# Tuning an antibody against a Paenibacillus DUF3221 protein

Target, a DUF3221 domain-containing protein from Paenibacillus: MGRVYKILDIHVLVIKDLATDDLEEDTNKLIQSNKYSEVYWISGVNLSEINIGDEIDITYDSLETSYPGILTAKKYTKLVDE

Starting antibody Fv, numbered sequentially along each chain: VH: EVQLVESGGGLVQPGGSLRLSCAASGFTIDEYNMSWVRQAPGKGLEWVANIFAGSDNKYYLDSLKGRFTISRDNAKNSLYLQMNSLRAEDTAVYYCARGYEIGKSDGVPWGQGTLVTVSS VL: DIQMTQSPSSLSASVGDRVTITCRASQGVSNYVAWYQQKPGKAPKLLLYAASKLQSGVPSRFSGSGSGTDFTLTISSLQPEDFATYYCQQQKDGKYTFGQGTKVEIK

Computed backbone of the complex, before any changes:
Amino acid sequence: MGRVYKILDIHVLVIKDLATDDLEEDTNKLIQSNKYSEVYWISGVNLSEINIGDEIDITYDSLETSYPGILTAKKYTKLVDE
Amino acid sequence: EVQLVESGGGLVQPGGSLRLSCAASGFTIDEYNMSWVRQAPGKGLEWVANIFAGSDNKYYLDSLKGRFTISRDNAKNSLYLQMNSLRAEDTAVYYCARGYEIGKSDGVPWGQGTLVTVSS
Amino acid sequence: DIQMTQSPSSLSASVGDRVTITCRASQGVSNYVAWYQQKPGKAPKLLLYAASKLQSGVPSRFSGSGSGTDFTLTISSLQPEDFATYYCQQQKDGKYTFGQGTKVEIK
């Protein structure tokens, strides 16, 4: 599960447990800080269904173990606030 | 100001090689997807290659795979296209282009293009 | 590679006309389609992304629709500055293939 941080063309950068204050932070600064251990580039997400700041839960077949990680979504669910 | 400036075009004989450069300013090149796109005289746009943000993932037009190589140098903030085994049909203006970021209002920059002519 | 086929290849229109350009993908591309405008001697300009989202600074007379394989760019009331060549581009497979272009000319 992670929060949508950035969308470039068709790729979505998702960060687990992303603090709201960090949504506006520069990408390289945030990644190089090592503040977040689970950061992923996601493909296969419908761009009309998601927005920056959304929480999504992702199912995938494979993960490249780089940092950021790289995965293709098999399924995803947009989580709503309670 | 966000800018892209291509260079390295020129006249080359068939079978020759050429390296195109694209210098970026106003943004950090490895934070965006980058593309090479070409346009033969009087013809439409033809996508050549991509390199994706934060990774070394590269994609090529199938007919060019093995002859053309996209790369970037983050220290010089520059994108490159190495073109080998050039043919007459590779004659075109070559553009570099930055991908778009949703939520940004600063447009999607393209360079002015650099002409490559492959002729005996 | 995914092929993008534009129709028509060219058209003639008058200022104020409604113009429609279509693009068909050889396989499903979801909504991963962009539209570009190019004037002679200039680099292309992004008009729309994600099939229907208007790029900042693009006039609201431009609109897009479609999902899957069939996509449409519409200019609701053609202006003098809109005479140009238009391209669709798919982005689904990371290979950003263009259509062959549609030239919009003054009638």

Every structure and binding effect here is computed, and none has been measured.

## Mutant 1

Q: Heavy-chain G54 grazes target W41. Were the antibody to carry G54Y, how would it fare against the starting design?

A: Likely worse. No reliable pose emerges, so the cause is unclear. The starting design remains the current lead.

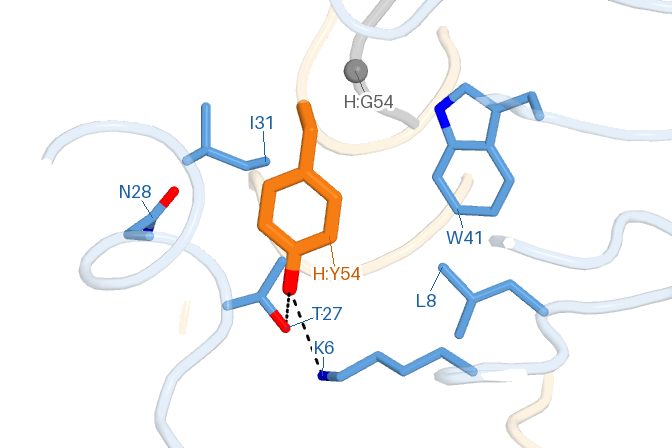
Heavy-chain G54Y near target K6, N28 and W41, with the old side chain gray, the new one orange and target residues blue. Dashes in these pictures mark polar contacts in a single prediction; the description keeps to bonds found in a majority of the models.

## Mutant 2

Q: Heavy-chain Y32 rests on target L8, and heavy-chain E101 forms a salt bridge with target K6. Light-chain Y32 contacts target I10 and V45, while light-chain G94 is free. Suppose heavy-chain Y32E and E101R and light-chain Y32F and G94A were introduced. What would happen?

A: Predicted binding weakens, with no dependable pose. Arginine might repel K6, but no substitution is isolated.

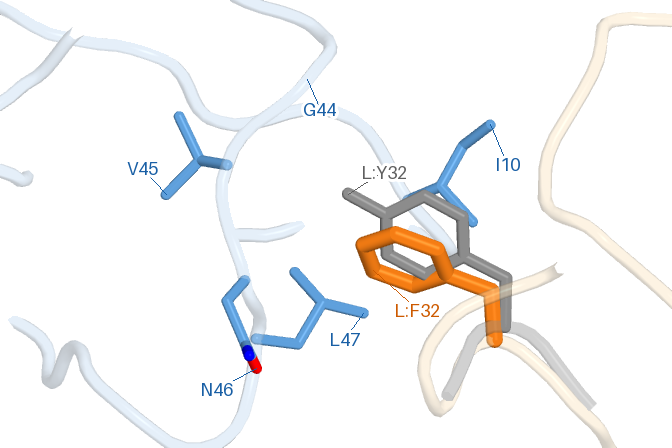
Light-chain Y32F, overlaid on the earlier pose, near target I10 and V45.

## Mutant 3

Q: Light-chain N31 brushes target N46 and S48. What consequence does N31D have?

A: Binding is predicted to strengthen, making this the current lead. D31 packs against target N46 and L47 and hydrogen-bonds to the backbone of L47 and S48. These residues begin a helix, whose exposed amide groups probably welcome a negative charge.

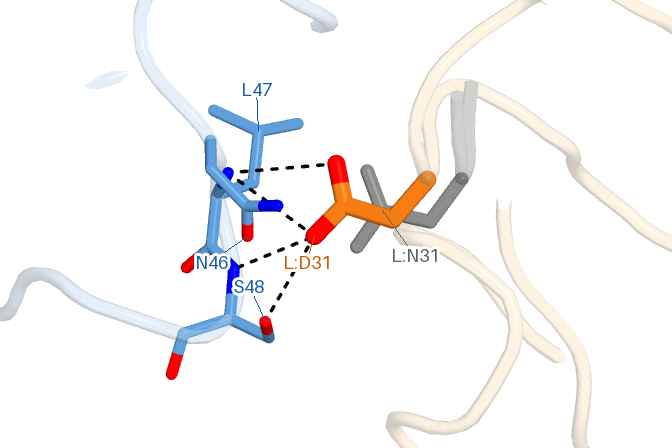
Light-chain N31D beside target N46, L47 and S48.

## Mutant 4

Q: Heavy-chain Y32 rests on target L8, A53 skims target L8 and W41, and I102 packs and pairs backbones with target I7. How would heavy-chain Y32I, A53G and I102Q fare?

A: Likely on par, so the lead stands. Positions 32 and 53 lose contact, but Q102 keeps both interactions with I7. Backbone pairing plausibly tolerates different side chains.

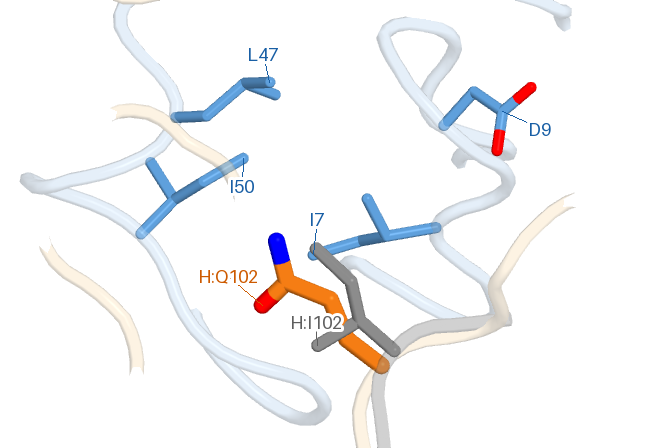
Heavy-chain I102Q near target I7 and L47.

## Mutant 5

Q: Heavy-chain F52 lies on target H11, heavy-chain G99 and Y100 meet target D9, and light-chain D31 caps the target helix. Suppose we introduce heavy-chain F52W, G99D and Y100L with light-chain D31F. What happens?

A: Binding would probably weaken sharply, and the pose is uncertain. Phenylalanine cannot supply the cap and D99 may repel D9, though blame cannot be apportioned.

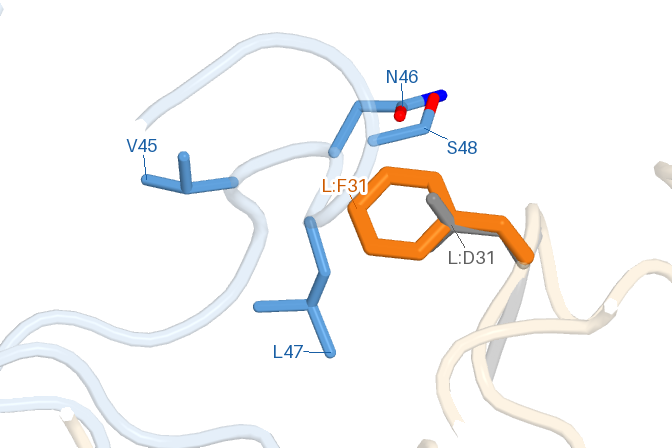
Light-chain D31F, overlaid on the earlier pose, near target N46, L47 and S48.

## Mutant 6

Q: Heavy-chain D30 grazes target N28, heavy-chain N33 hydrogen-bonds to target D9, and light-chain D31 holds the helix. What follows from heavy-chain D30N and N33F with light-chain D31N?

A: Weaker predicted binding. N30 bonds to N28, and F33 trades D9 for packing on target L8, H11 and W41. N31 loses the cap, a likely cost given mutant 3.

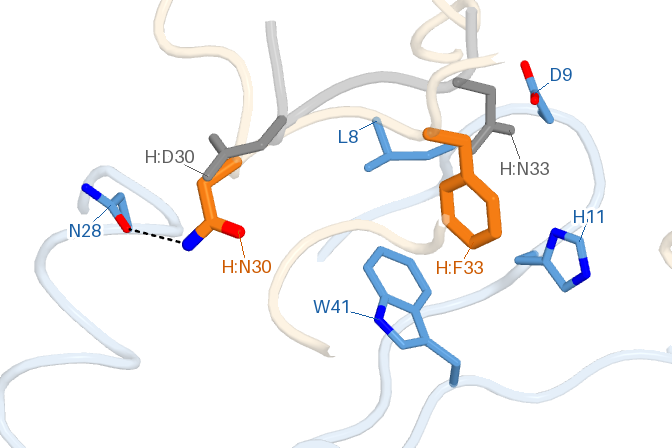
Heavy-chain N33F and D30N near target L8, H11, N28 and W41.

## Mutant 7

Q: Heavy-chain F52, G99 and I102 meet target H11, D9 and I7 respectively, and light-chain S30 skims target N46. Were the lead to carry heavy-chain F52Y, G99N and I102L with light-chain S30R, how would it fare?

A: Likely far worse. Without a trustworthy pose, contacts offer no explanation.

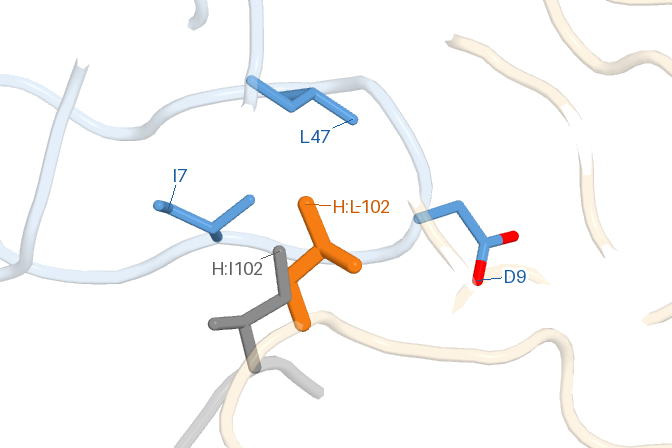
Heavy-chain I102L, overlaid on the earlier pose, near target I7 and L47.

## Mutant 8

Q: Heavy-chain S55 sits against target I70. Suppose it became isoleucine, S55I. What would happen?

A: Probably little change, and the lead stays. I55 packs on the same residue, and its extra hydrophobic bulk apparently adds little alone.

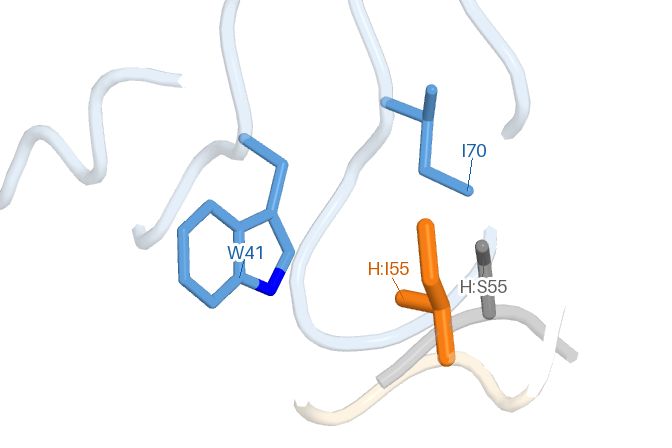
Heavy-chain S55I near target W41 and I70.

## Mutant 9

Q: Heavy-chain N33 bonds to target D9, G54 grazes target W41, and S55 touches target I70. What consequence do heavy-chain N33F, G54Y and S55I have together?

A: Predicted binding strengthens, and all three enter the current lead. F33 covers target L8, H11 and W41, while I55 stays on I70. Y54 hydrogen-bonds to target K6 and packs on T27, N28, I31 and W41, although heavy-chain E101 loses its salt bridge.

The rings may cooperate in burying W41. That would explain why G54Y alone hurt the starting design: a substitution's value can depend on its neighbours.

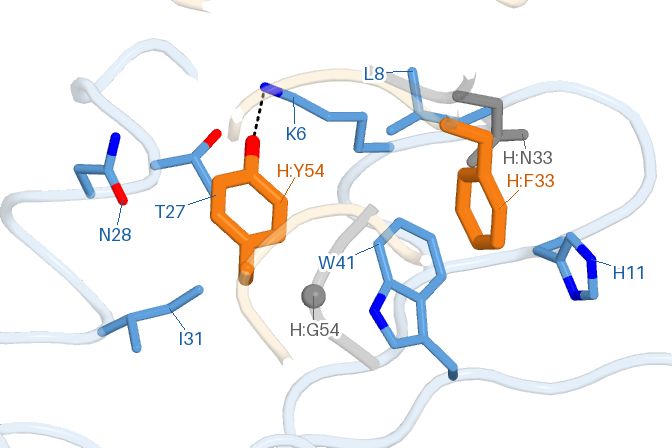
Heavy-chain G54Y and N33F around target K6, L8, H11, I31 and W41.

## Mutant 10

Q: Light-chain S30 has only glancing contact with target N46. How would S30L compare with the current lead?

A: Likely better, and it is carried forward. L30 packs on target G44, and heavy-chain I102 now reaches target L47. Glycine leaves its backbone exposed, which leucine can plausibly cover.

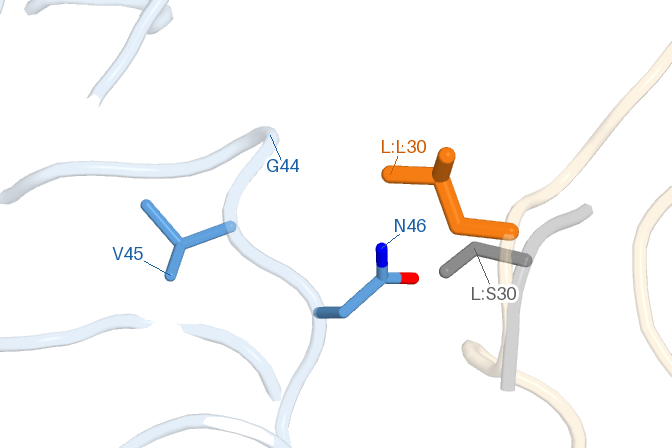
Light-chain S30L beside target G44, V45 and N46.

## Mutant 11

Q: Light-chain G94 makes no lasting target contact. Suppose G94H were introduced. What would happen?

A: Probably little change, so it is not kept. H94 reaches target H11, but that contact alone seems to be worth little.

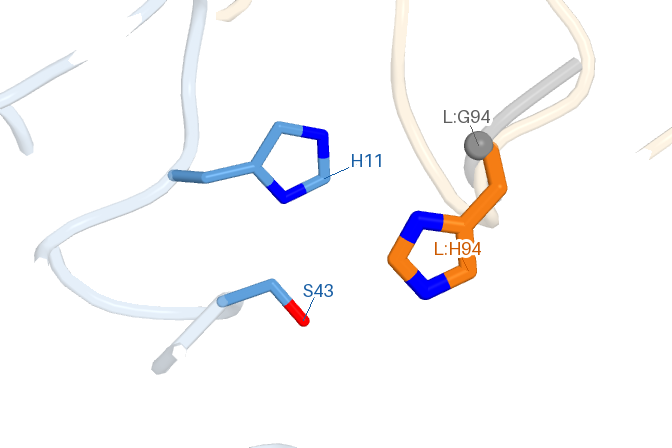
Light-chain G94H near target H11 and S43.

## Mutant 12

Q: Heavy-chain G99 skims target D9, heavy-chain I102 contacts target I7 and L47, and light-chain D31 caps the helix. What results from heavy-chain G99N and I102F with light-chain D31G?

A: Much weaker predicted binding. N99 bonds to D9 and F102 keeps its partners, but G31 loses the helix entirely. Heavy-chain Y54 and Y100 also shed hydrogen bonds. The missing cap is a plausible contributor.

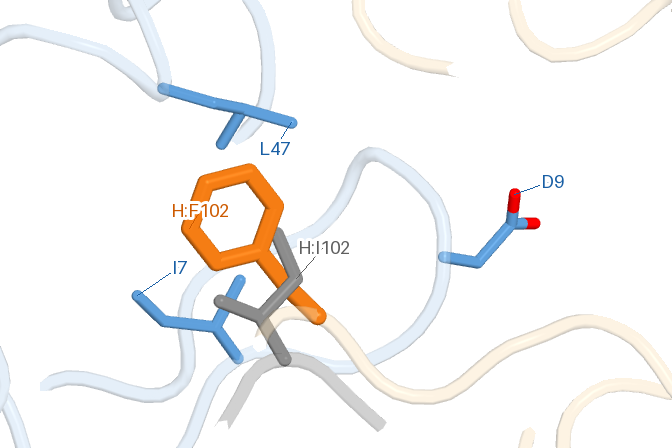
Heavy-chain I102F near target I7, D9 and L47.

## Mutant 13

Q: Heavy-chain F33 covers target L8, H11 and W41, heavy-chain Y100 bonds to target D9, and light-chain A50 touches target L47. How would heavy-chain F33L and Y100F with light-chain A50F fare?

A: Likely far worse. F100 and F50 keep their contacts, but L33 only brushes target D9 and H11. Leucine may fill this patch poorly, and F50 may crowd its neighbours, since heavy-chain I102 and light-chain D31 stop packing on L47.

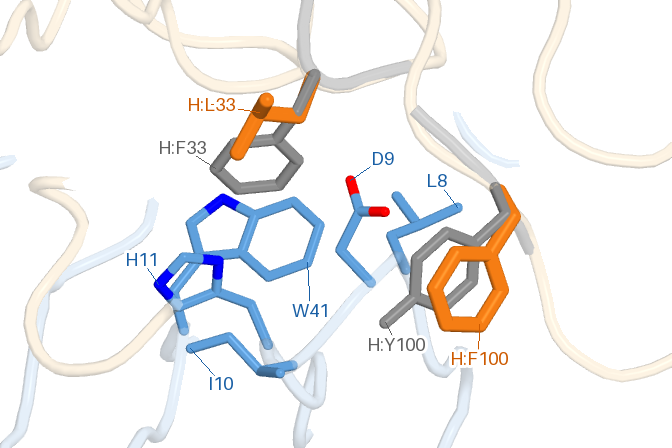
Heavy-chain Y100F and F33L near target L8, D9, H11 and W41.

## Mutant 14

Q: Heavy-chain F33 lies across target L8, H11 and W41. Suppose F33W enlarged its ring. What would happen?

A: Binding would probably weaken. W33 packs on target D9 and H11 but leaves L8 and W41, and light-chain Y96 stops packing on D9. The site seems to select for shape, beyond mere aromaticity.

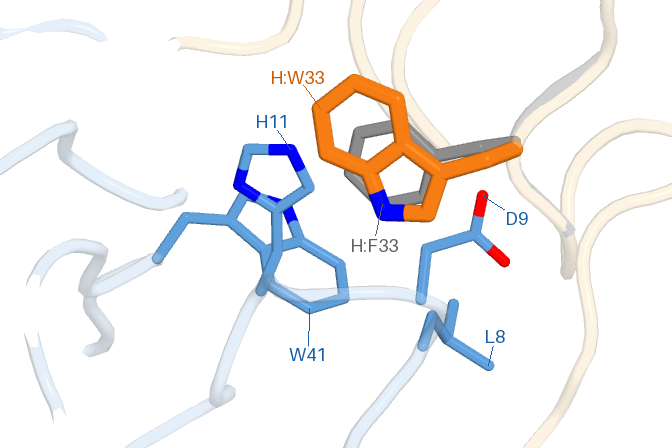
Heavy-chain F33W among target L8, D9, H11 and W41.

## Mutant 15

Q: Heavy-chain F52 and Y54 flank target W41, light-chain L30 covers target G44, and light-chain Y96 bonds to target D9. What consequence do heavy-chain F52W and Y54H with light-chain L30I and Y96L have?

A: Essentially none is predicted, and the lead holds. W52 preserves its packing, H54 gives up target K6 and W41 but bonds to N28, and I30 adds target N46. L96 loses D9. Gains may offset losses, or these positions may be forgiving.

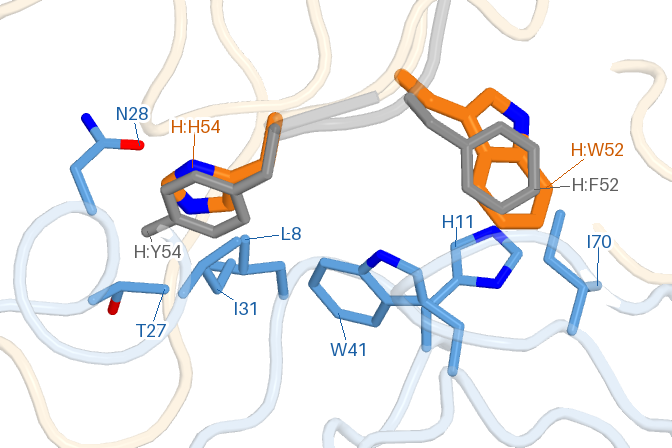
Heavy-chain Y54H and F52W near target H11, N28, I31, W41 and I70.

## Mutant 16

Q: Heavy-chain N57 contacts target E64 and I70, and light-chain Y32 spans target I10, G44, V45 and L47. Heavy-chain G107 and light-chain G94 are free. Were the lead to carry heavy-chain N57T and G107P with light-chain Y32N and G94H, how would it fare?

A: Likely better, and all four join the current lead. T57 keeps only I70, and P107 makes no contact. N32 retains I10 and the V45 backbone bond, while H94 packs on target H11 and bonds to S43.

Light-chain D31 gains bonds to target N46 and S48, perhaps because the smaller N32 lets the loop settle. Proline might stiffen its own loop, but credit belongs to the group.

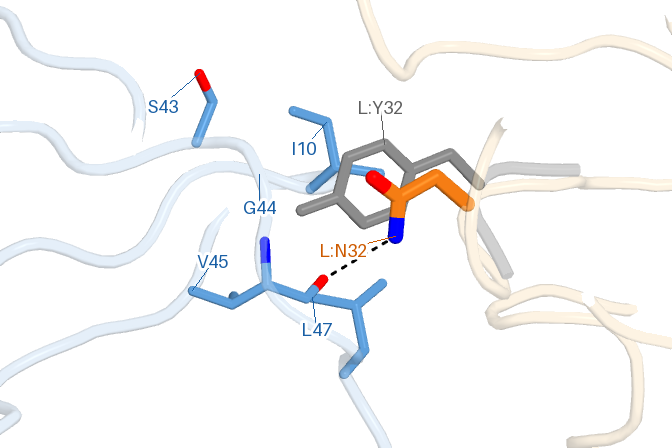
Light-chain Y32N near target I10, G44, V45 and L47.

## Mutant 17

Q: Heavy-chain F33 and Y54 surround target W41, light-chain D31 caps the helix, and light-chain H94 meets target H11 and S43. Suppose heavy-chain F33N and Y54G and light-chain D31N and H94G restored the starting residues. What would happen?

A: Binding would probably fall steeply. N33 bonds to target D9 and H11, both glycines lose contact, and N31 no longer bonds to target S48. Dismantling the aromatic cluster while loosening the cap is the likely cause.

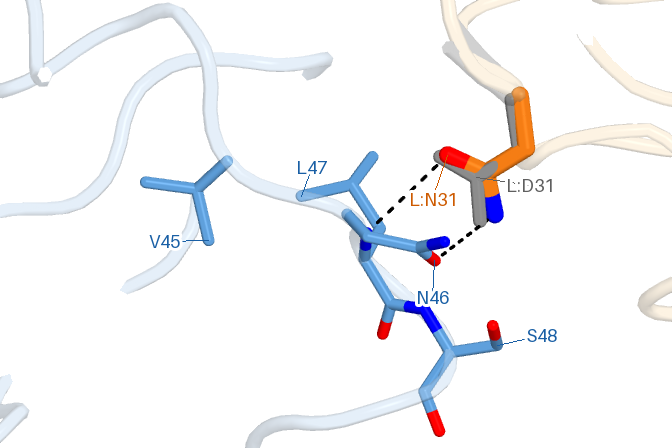
Light-chain D31N beside target N46, L47 and S48.

## Mutant 18

Q: Heavy-chain F33 covers target L8, H11 and W41, and I55 rests on target P68 and I70. Heavy-chain Y100 and I102 pair backbones with target D9 and I7. What follows from heavy-chain F33Y, I55N, Y100R and I102L?

A: Much weaker predicted binding. The backbone pairing survives, but Y33 loses W41, N55 leaves I70 while bonding to P68, R100 stops packing on D9, and L102 swaps target L47 for I52. The combined loss of packing probably matters.

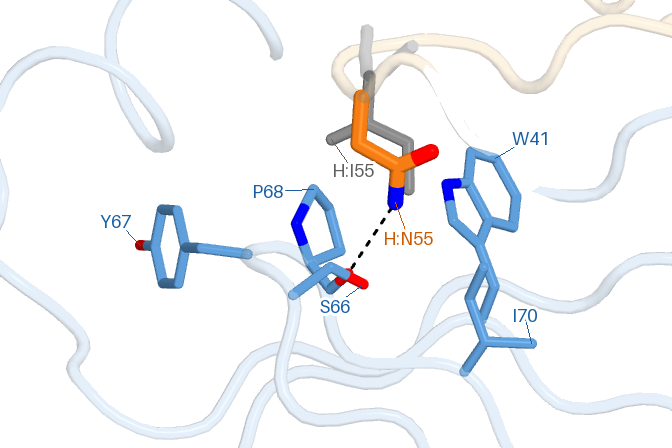
Heavy-chain I55N near target W41, P68 and I70.

## What the predictions favor

Mutant 16 is the best design overall, predicted to bind far better than the start, with a confidently modelled interface.

Final sequence: VH: EVQLVESGGGLVQPGGSLRLSCAASGFTIDEYFMSWVRQAPGKGLEWVANIFAYIDTKYYLDSLKGRFTISRDNAKNSLYLQMNSLRAEDTAVYYCARGYEIGKSDPVPWGQGTLVTVSS VL: DIQMTQSPSSLSASVGDRVTITCRASQGVLDNVAWYQQKPGKAPKLLLYAASKLQSGVPSRFSGSGSGTDFTLTISSLQPEDFATYYCQQQKDHKYTFGQGTKVEIK

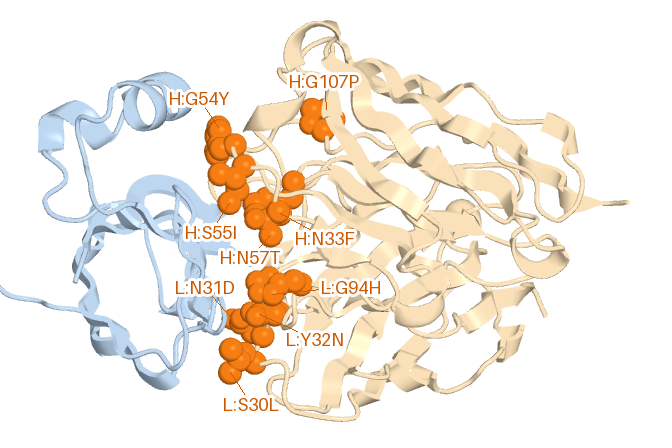
The final complex, with the target pale blue, the antibody pale orange and side chains changed from the start as orange spheres.

Along the target's I7–D9 edge, the predictions favor backbone pairing with heavy-chain 100 and 102, although pairing alone is not enough. Around target L8, H11 and W41, they favor phenylalanine at heavy-chain 33 together with rings at 52 and 54, and a nonpolar residue at 55 over target I70.

On the light chain, they favor aspartate at 31 to cap the helix at target L47 and S48, and an aliphatic residue at 30 over target G44. N32 and H94 have support only in combination.

The models argue against removing that aspartate, putting tryptophan at heavy-chain 33, or adding tyrosine at heavy-chain 54 without its partners. Leucine or tyrosine at heavy-chain 33 and replacements of heavy-chain G99 also warrant caution, though they appear only within groups of substitutions that fared poorly.